# Reading a nanobody interface with a sigma-70 ECF-like domain

The target is the RNA polymerase sigma-70 ECF-like HTH domain-containing protein from Planctomyces sp. SH-PL14.

Target sequence: MSGLPDDYEARLAVLEDPTLKRVAILGLEGLDVIDIAGILGVTQVYVRRRLQIIRLIWAEKWSPPDFGQPDGLPR

Starting nanobody: QVQLQESGGGLVQAGGSLRLTCALSERADEDDIDGWFRQPPGKEREFVASLYVGDGSTHYTDSVKGRFTISRDNAENTLYLQMNSLKTEDTAVYYCAALVLYEYPPSKGKLYWGQGTQVTVSS

In silico complex, binder last:
């Protein structure tokens, strides 16, 4: 996928829970929390909680991004 | 910096229970997310459970749902993992972790780890 993080496939593969994977895919495509919530038919809180779980899982495998390399996900 | 210390590991027969405890050295920010990971013998470390500090919401990997419960005592700044109906495949070193998110810059964070506690489930 052009324009996505170098580890796109690996980052998605560690997310076995489909609810996490769906949120991560949409976030990596550049959608914000409001848009992801609307597309999935869920609350913004639901989306934010999945984003934090995704970040925890990714931080275990990969260091959190530094100031110049964001993780590609919305807040 | 946040220091994490696990305890409560040990040897237990299948079907048994253990409660893991993780003491955190600093009070949690409501934006923080705490979790447990485990490393089975000969395998990579894997996610077990997480707890969002702000509202207490939890998430579990499928293999532990219904058997494990993550919880937090905010007053004592302590994270727990109650493990019931243990199976031999739950044998692993268990690590507690805290992802502390910095407000500046947004989306930055730092992951803090404990040193791990061994859980061995015998048949």
């Amino acid at each position: 996928m052009s324009g996505l993080p170098d580890d796109y496939e690996a980052r998605l593969a560690v997310l076995e829970d489909p609810t996490l994977k769906r949120v991560a895919i949409l976030g990596l495509e550049g959608l914000d929390v409001i848009d992801i919530a609307g597309i999935l038919g869920v609350t913004q809180v639901y989306v934010r909680r999945r984003l934090q779980i995704i970040r925890l899982i990714w931080a275990e495998k990969w260091s959190p991004p530094d100031f110049g390399q964001p993780d590609g996900l919305p807040r | 910096q946040v220091q994490l210390q696990e305890s409560g590991g040990g040897l237990v027969q299948a079907g048994g229970s253990l409660r893991l405890t993780c003491a955190l050295s600093e009070r949690a920010d409501e934006d923080d997310i705490d979790g447990w990971f485990r490393q089975p013998p000969g395998k990579e470390r894997e996610f077990v459970a997480s707890l969002y500090v702000g509202d207490g919401s939890t998430h579990y990997t499928d293999s532990v749902k219904g058997r494990f419960t993550i919880s937090r005592d905010n007053a004592e700044n302590t994270l727990y993992l109650q493990m019931n109906s243990l199976k031999t495949e739950d044998t692993a070193v268990y690590y507690c972790a805290a992802l502390v998110l910095y407000e500046y810059p947004p989306s930055k964070g730092k992951l803090y780890w404990g040193q791990g506690t061994q859980v061995t489930v015998s048949s």

All structures and binding outcomes here are computed, not measured. Numbering runs sequentially along each chain, without an antibody scheme.

The starting binder lies across a target helix. Its Ile33, Phe37, Phe47 and Leu99 cover a greasy patch formed by target Ile53, Leu56 and Ile57. Binder Asp55, Arg45 and Glu44 form salt bridges with target Arg49, Glu60 and Lys61, respectively, while CDR3 reaches the target's C-terminal loop. This is the first working design, and each new design is compared with the working design of the moment.

## Design 1

Would P105A + S107D + G109T strengthen the binder's grip?

Result: No, the predicted grip weakens. Binder Ser107 and Gly109 graze target Pro64, Pro65 and Arg75; their replacements make no lasting contact, nor does position 105. The pose shifts, perhaps because exchanging proline and glycine reshapes CDR3.

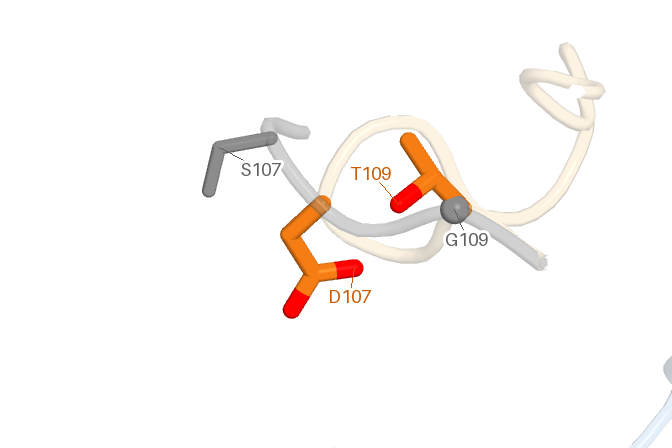
S107D and G109T, with old side chains gray, new ones orange, and no target residue (otherwise blue) near enough to draw. Each close-up shows one of several predicted models, with close polar atoms joined by dashes; the text goes by what most predictions agree on, which may be fewer bonds.

## Design 2

Classify S57Y + H59L + S107W as affinity-enhancing, affinity-reducing or neutral.

Result: Affinity-reducing, by prediction. No reliable pose emerges. Binder His59 had hydrogen-bonded to target Asp17 and rested against Leu20 and Ile53. Leucine cannot make that bond, though the two bulky serine replacements may also matter.

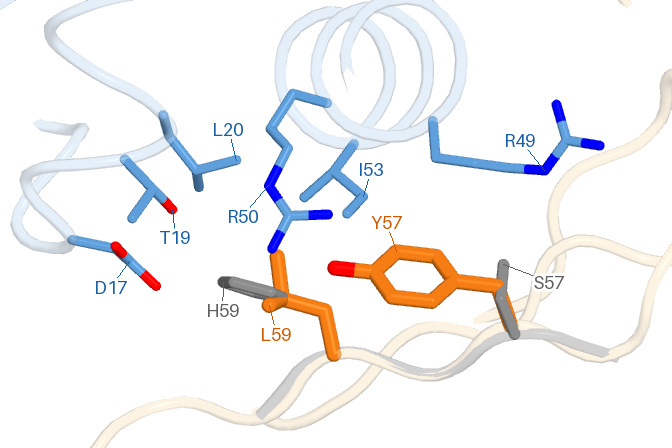
H59L and S57Y near target Asp17, Leu20, Arg49 and Ile53.

## Design 3

How does D34N rate as a change to binding?

Result: Most likely neutral in the model. Aspartate and asparagine both only brush target Leu56, so this CDR1 charge appears to contribute little. The mutation is not kept.

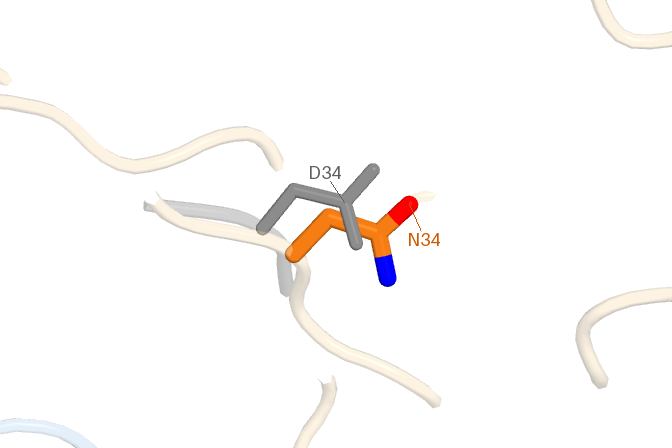
D34N, with no target residue near enough to draw.

## Design 4

Would S50R + Y52R + S57E + L101I tighten binding?

Result: No, predicted binding falls sharply. The model cannot place the binder confidently. Binder Tyr52 had leaned on target Arg49 and Gln52, and Ser50 bordered Ile53 and Leu56. Two new arginines beside a positive residue and a hydrophobic patch plausibly fit poorly.

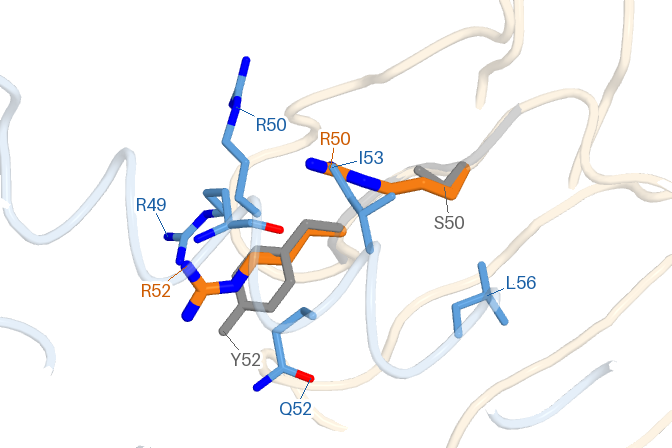
S50R and Y52R near target Arg49, Gln52, Ile53 and Leu56.

## Design 5

Does K108Y enhance affinity, reduce it or leave it unchanged?

Result: It reduces predicted affinity. Binder Lys108 had lain against target Pro65, Asp66 and Phe67. The tyrosine design has no dependable pose, so its contacts cannot explain the loss.

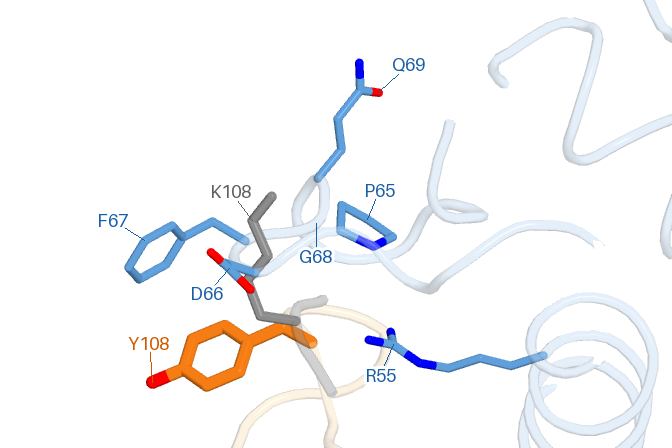
K108Y beside target Pro65, Asp66 and Phe67.

## Design 6

Rate Y52L as a modification to binding.

Result: Beneficial, the model suggests. Leucine keeps tyrosine's contacts with target Arg49 and Gln52, and binder Asp31 gains a backbone hydrogen bond with Gln52. The smaller side chain may let neighboring CDR1 settle against the helix. This becomes the working design.

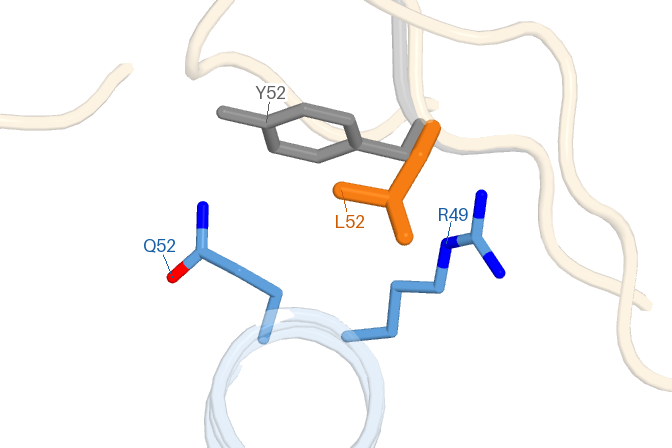
Y52L beside target Arg49 and Gln52.

## Design 7

Would L52F + Y102L + L111S strengthen the grip?

Result: No, the predicted grip is far weaker. The pose becomes uncertain. Phenylalanine restores bulk where leucine outperformed tyrosine, and serine removes the greasy side chain that binder Leu111 laid on target Ala59 and Glu60. Either could contribute; binder Tyr102 had no regular contact.

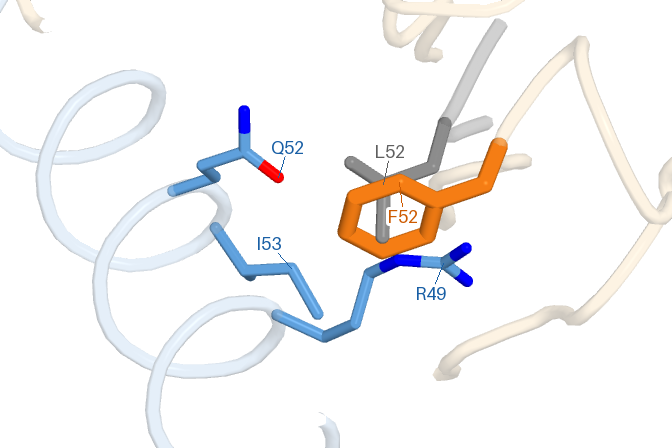
L52F near target Arg49, Gln52 and Ile53.

## Design 8

Classify I33V + G54I + P106S + G109D by its effect on affinity.

Result: Affinity-enhancing, as computed. Binder Ile54 adds packing against target Arg49, and Asp109 pairs with target Arg75 despite the like charge of nearby Asp71. Binder Val33 keeps target Gln52 and Leu56 but gives up Ile53, while Ser106 skims target Phe67.

Elsewhere, binder Asp62 gains contact with target Glu16, Ser57 stops packing on target Arg49, and His59 loses its hydrogen bond. The credit cannot be divided here, and all four mutations enter the working design.

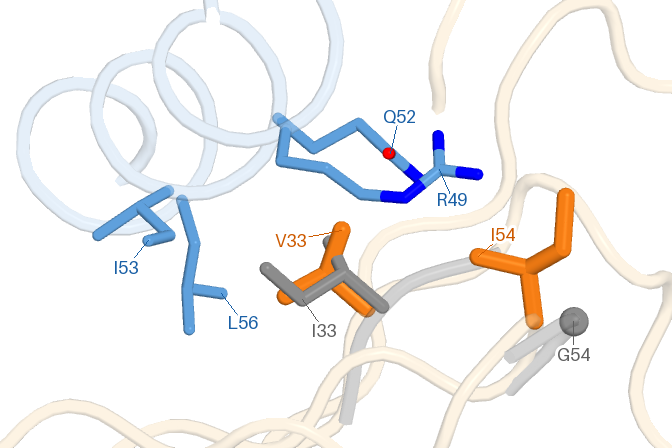
I33V and G54I beside target Arg49, Gln52, Ile53 and Leu56.

## Design 9

How does E30D + D34L + S107I rate?

Result: Probably beneficial, by prediction. Binder Ile107 now rests on target Arg75, whose long side chain offers a nonpolar surface, replacing the packing that binder Tyr102 had picked up there. Binder positions 30 and 34 still only graze the helix, and Asp31 loses its hydrogen bond. Ile107 is a plausible but unisolated contributor. All three join the working design.

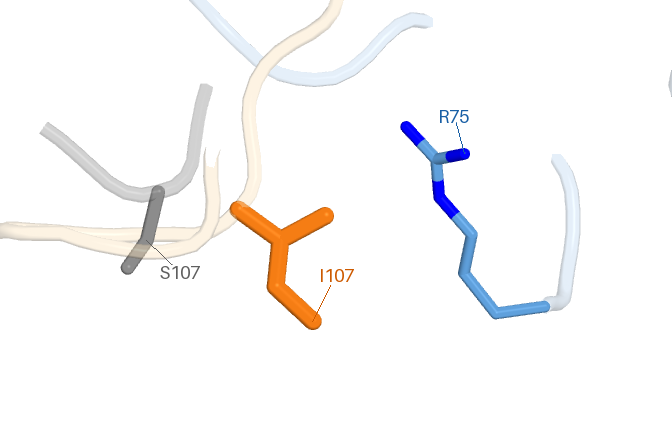
S107I beside target Arg75.

## Design 10

Would I54S + E103G + I107V + K110S improve the hold?

Result: No, the modelled hold weakens greatly. Binder Ser54 scarcely reaches target Arg49, Val107 loses Arg75, and Leu111 slips off Glu60. Shortening both isoleucines probably costs useful packing. Binder positions 103 and 110 have no stable contact before or after.

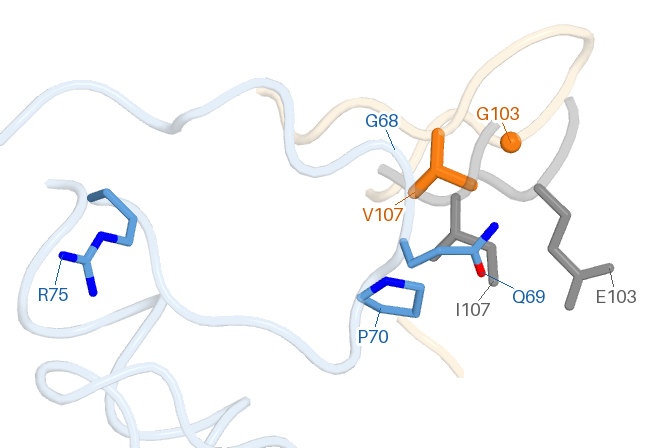
I107V and E103G near target Gly68, Gln69, Pro70 and Arg75.

## Design 11

Is D29S + V33I + D109P affinity-enhancing, affinity-reducing or neutral?

Result: Strongly affinity-reducing in the prediction. No trustworthy pose remains. Binder Asp109 by now bridges both target Arg55 and Arg75, and proline removes that charge while constraining the backbone. This seems the likeliest cause, since isoleucine worked at binder position 33 earlier and Asp29 had no lasting contact.

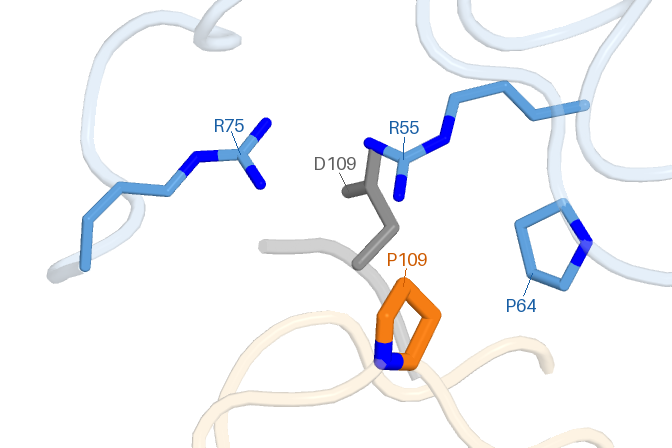
D109P near target Arg55, Pro64 and Arg75.

## Design 12

Rate I54Y for its effect on binding.

Result: Harmful, the model indicates. Tyrosine loses isoleucine's contact with target Arg49. Binder Ser57 takes up packing there, but Asp62 stops packing on target Glu16. A larger side chain apparently need not give more contact.

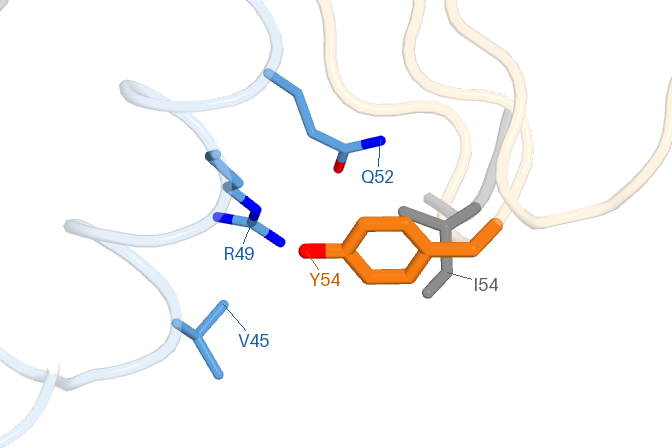
I54Y near target Val45, Arg49 and Gln52.

## Design 13

Would D31S + V33F + L34I strengthen binding?

Result: No, computed binding is much weaker. The binder's placement becomes unreliable. Its Val33 had nestled against target Gln52 and Leu56, where a phenyl ring may be too large. The other two positions only brushed the helix, though they could affect CDR1's shape.

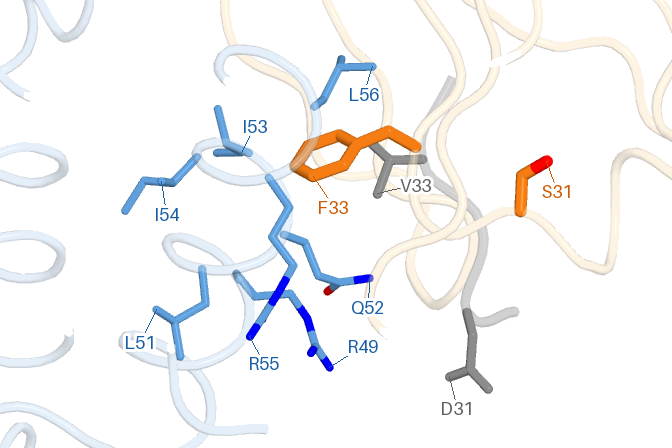
V33F and D31S near target Gln52, Ile53 and Leu56.

## Design 14

Classify S50F + H59Y + D109Q + L111W by its effect on affinity.

Result: Heavily affinity-reducing, as modelled. No convincing pose is found. Glutamine lacks the charge that paired binder Asp109 with two target arginines. Three larger aromatics may also crowd the surface around target Ile53 and Ala59, so no single cause stands out.

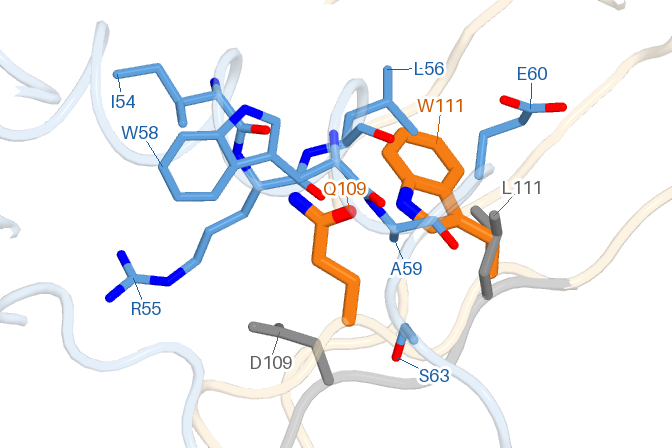
D109Q and L111W near target Arg55, Ala59 and Glu60.

## Design 15

How does I54A rate?

Result: Most likely harmful to predicted binding. Alanine no longer holds contact with target Arg49. Taken with the tyrosine design, this suggests that binder position 54 suits a medium-sized, branched hydrophobic side chain.

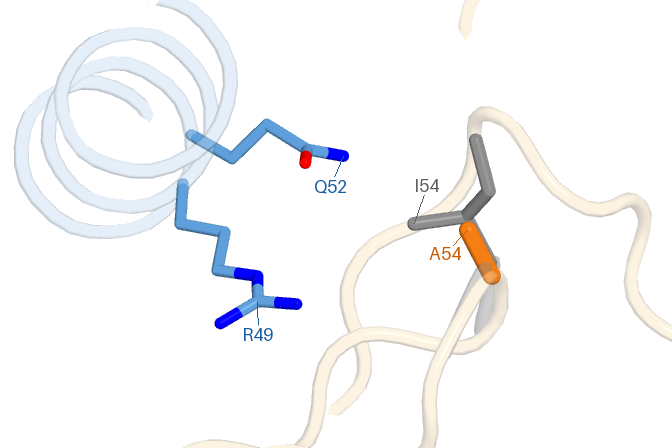
I54A near target Arg49 and Gln52.

## Design 16

Would D32E + G35L + L99N + L101R tighten the grip?

Result: No, the expected grip is far looser. The model settles on no clear pose. Binder Leu99 had covered target Arg55 and Leu56, a job polar asparagine suits poorly. Arginine at 101 may repel target Arg75, and leucine at 35 may crowd target Leu56.

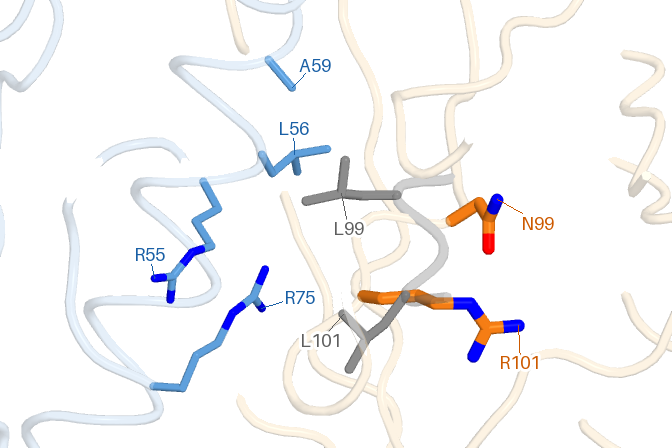
L99N and L101R near target Arg55, Leu56 and Arg75.

## Design 17

Does K108H enhance affinity, reduce it or neither?

Result: It enhances predicted affinity. Binder Lys108 by now only grazes target Pro65, whereas histidine lies against Asp66 and Phe67. Its flat ring plausibly suits this loop, even though binder Leu111 loses contact with target Glu60. This becomes the working design.

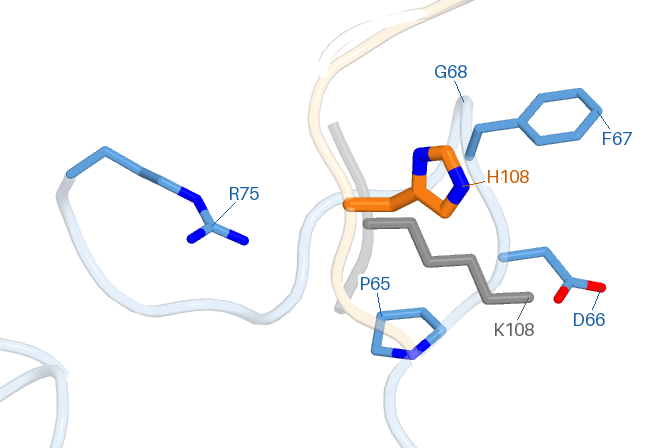
K108H beside target Pro65, Asp66 and Phe67.

## Design 18

Rate L34V + I107T + H108Y as a modification to binding.

Result: Roughly neutral, by prediction. Binder Val34 still brushes target Leu56, Thr107 keeps Arg75, and Tyr108 keeps Asp66 and Phe67, while binder Leu52 adds target Ile53. Tyrosine at 108 is tolerated here, unlike in design 5, so its effect seems to depend on its surroundings. These mutations are not kept.

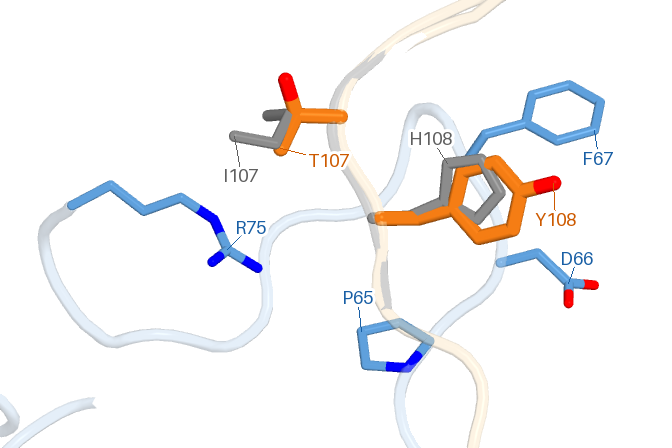
H108Y and I107T beside target Asp66, Phe67 and Arg75.

## What the target favors

Design 17 is the best overall, with a confidently modelled interface and far better predicted binding than the start. It carries E30D + I33V + D34L + Y52L + G54I + P106S + S107I + K108H + G109D.

Final sequence: QVQLQESGGGLVQAGGSLRLTCALSERADDDDVLGWFRQPPGKEREFVASLLVIDGSTHYTDSVKGRFTISRDNAENTLYLQMNSLKTEDTAVYYCAALVLYEYPSIHDKLYWGQGTQVTVSS

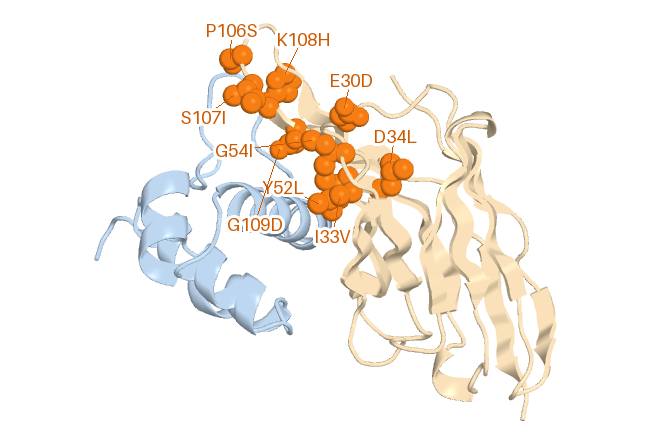
The final complex, with the target pale blue, the binder pale orange and the changed side chains as orange spheres.

The predictions favor hydrophobic cover for the target helix from Gln52 to Ala59, supplied by binder Val33, Phe37, Phe47, Leu99 and Leu111. Around target Arg49, they favor leucine at 52 and isoleucine at 54, each supported by single mutations, beside the Asp55 salt bridge. Binder His59 covers target Asp17, Leu20 and Ile53. The framework bridges from Glu44 and Arg45 persist, though no design tests them.

In CDR3, the predictions favor a ring such as histidine at 108 against target Phe67, isoleucine or perhaps threonine at 107 against Arg75, and aspartate at 109 between Arg55 and Arg75.

They disfavor alanine or tyrosine at binder position 54. With less certainty, because the mutations come in groups, they also disfavor extra bulk at 33 and 50, new positive charges near the target's arginines, polar replacements for Leu99 or Leu111, and loss of the charge at 109.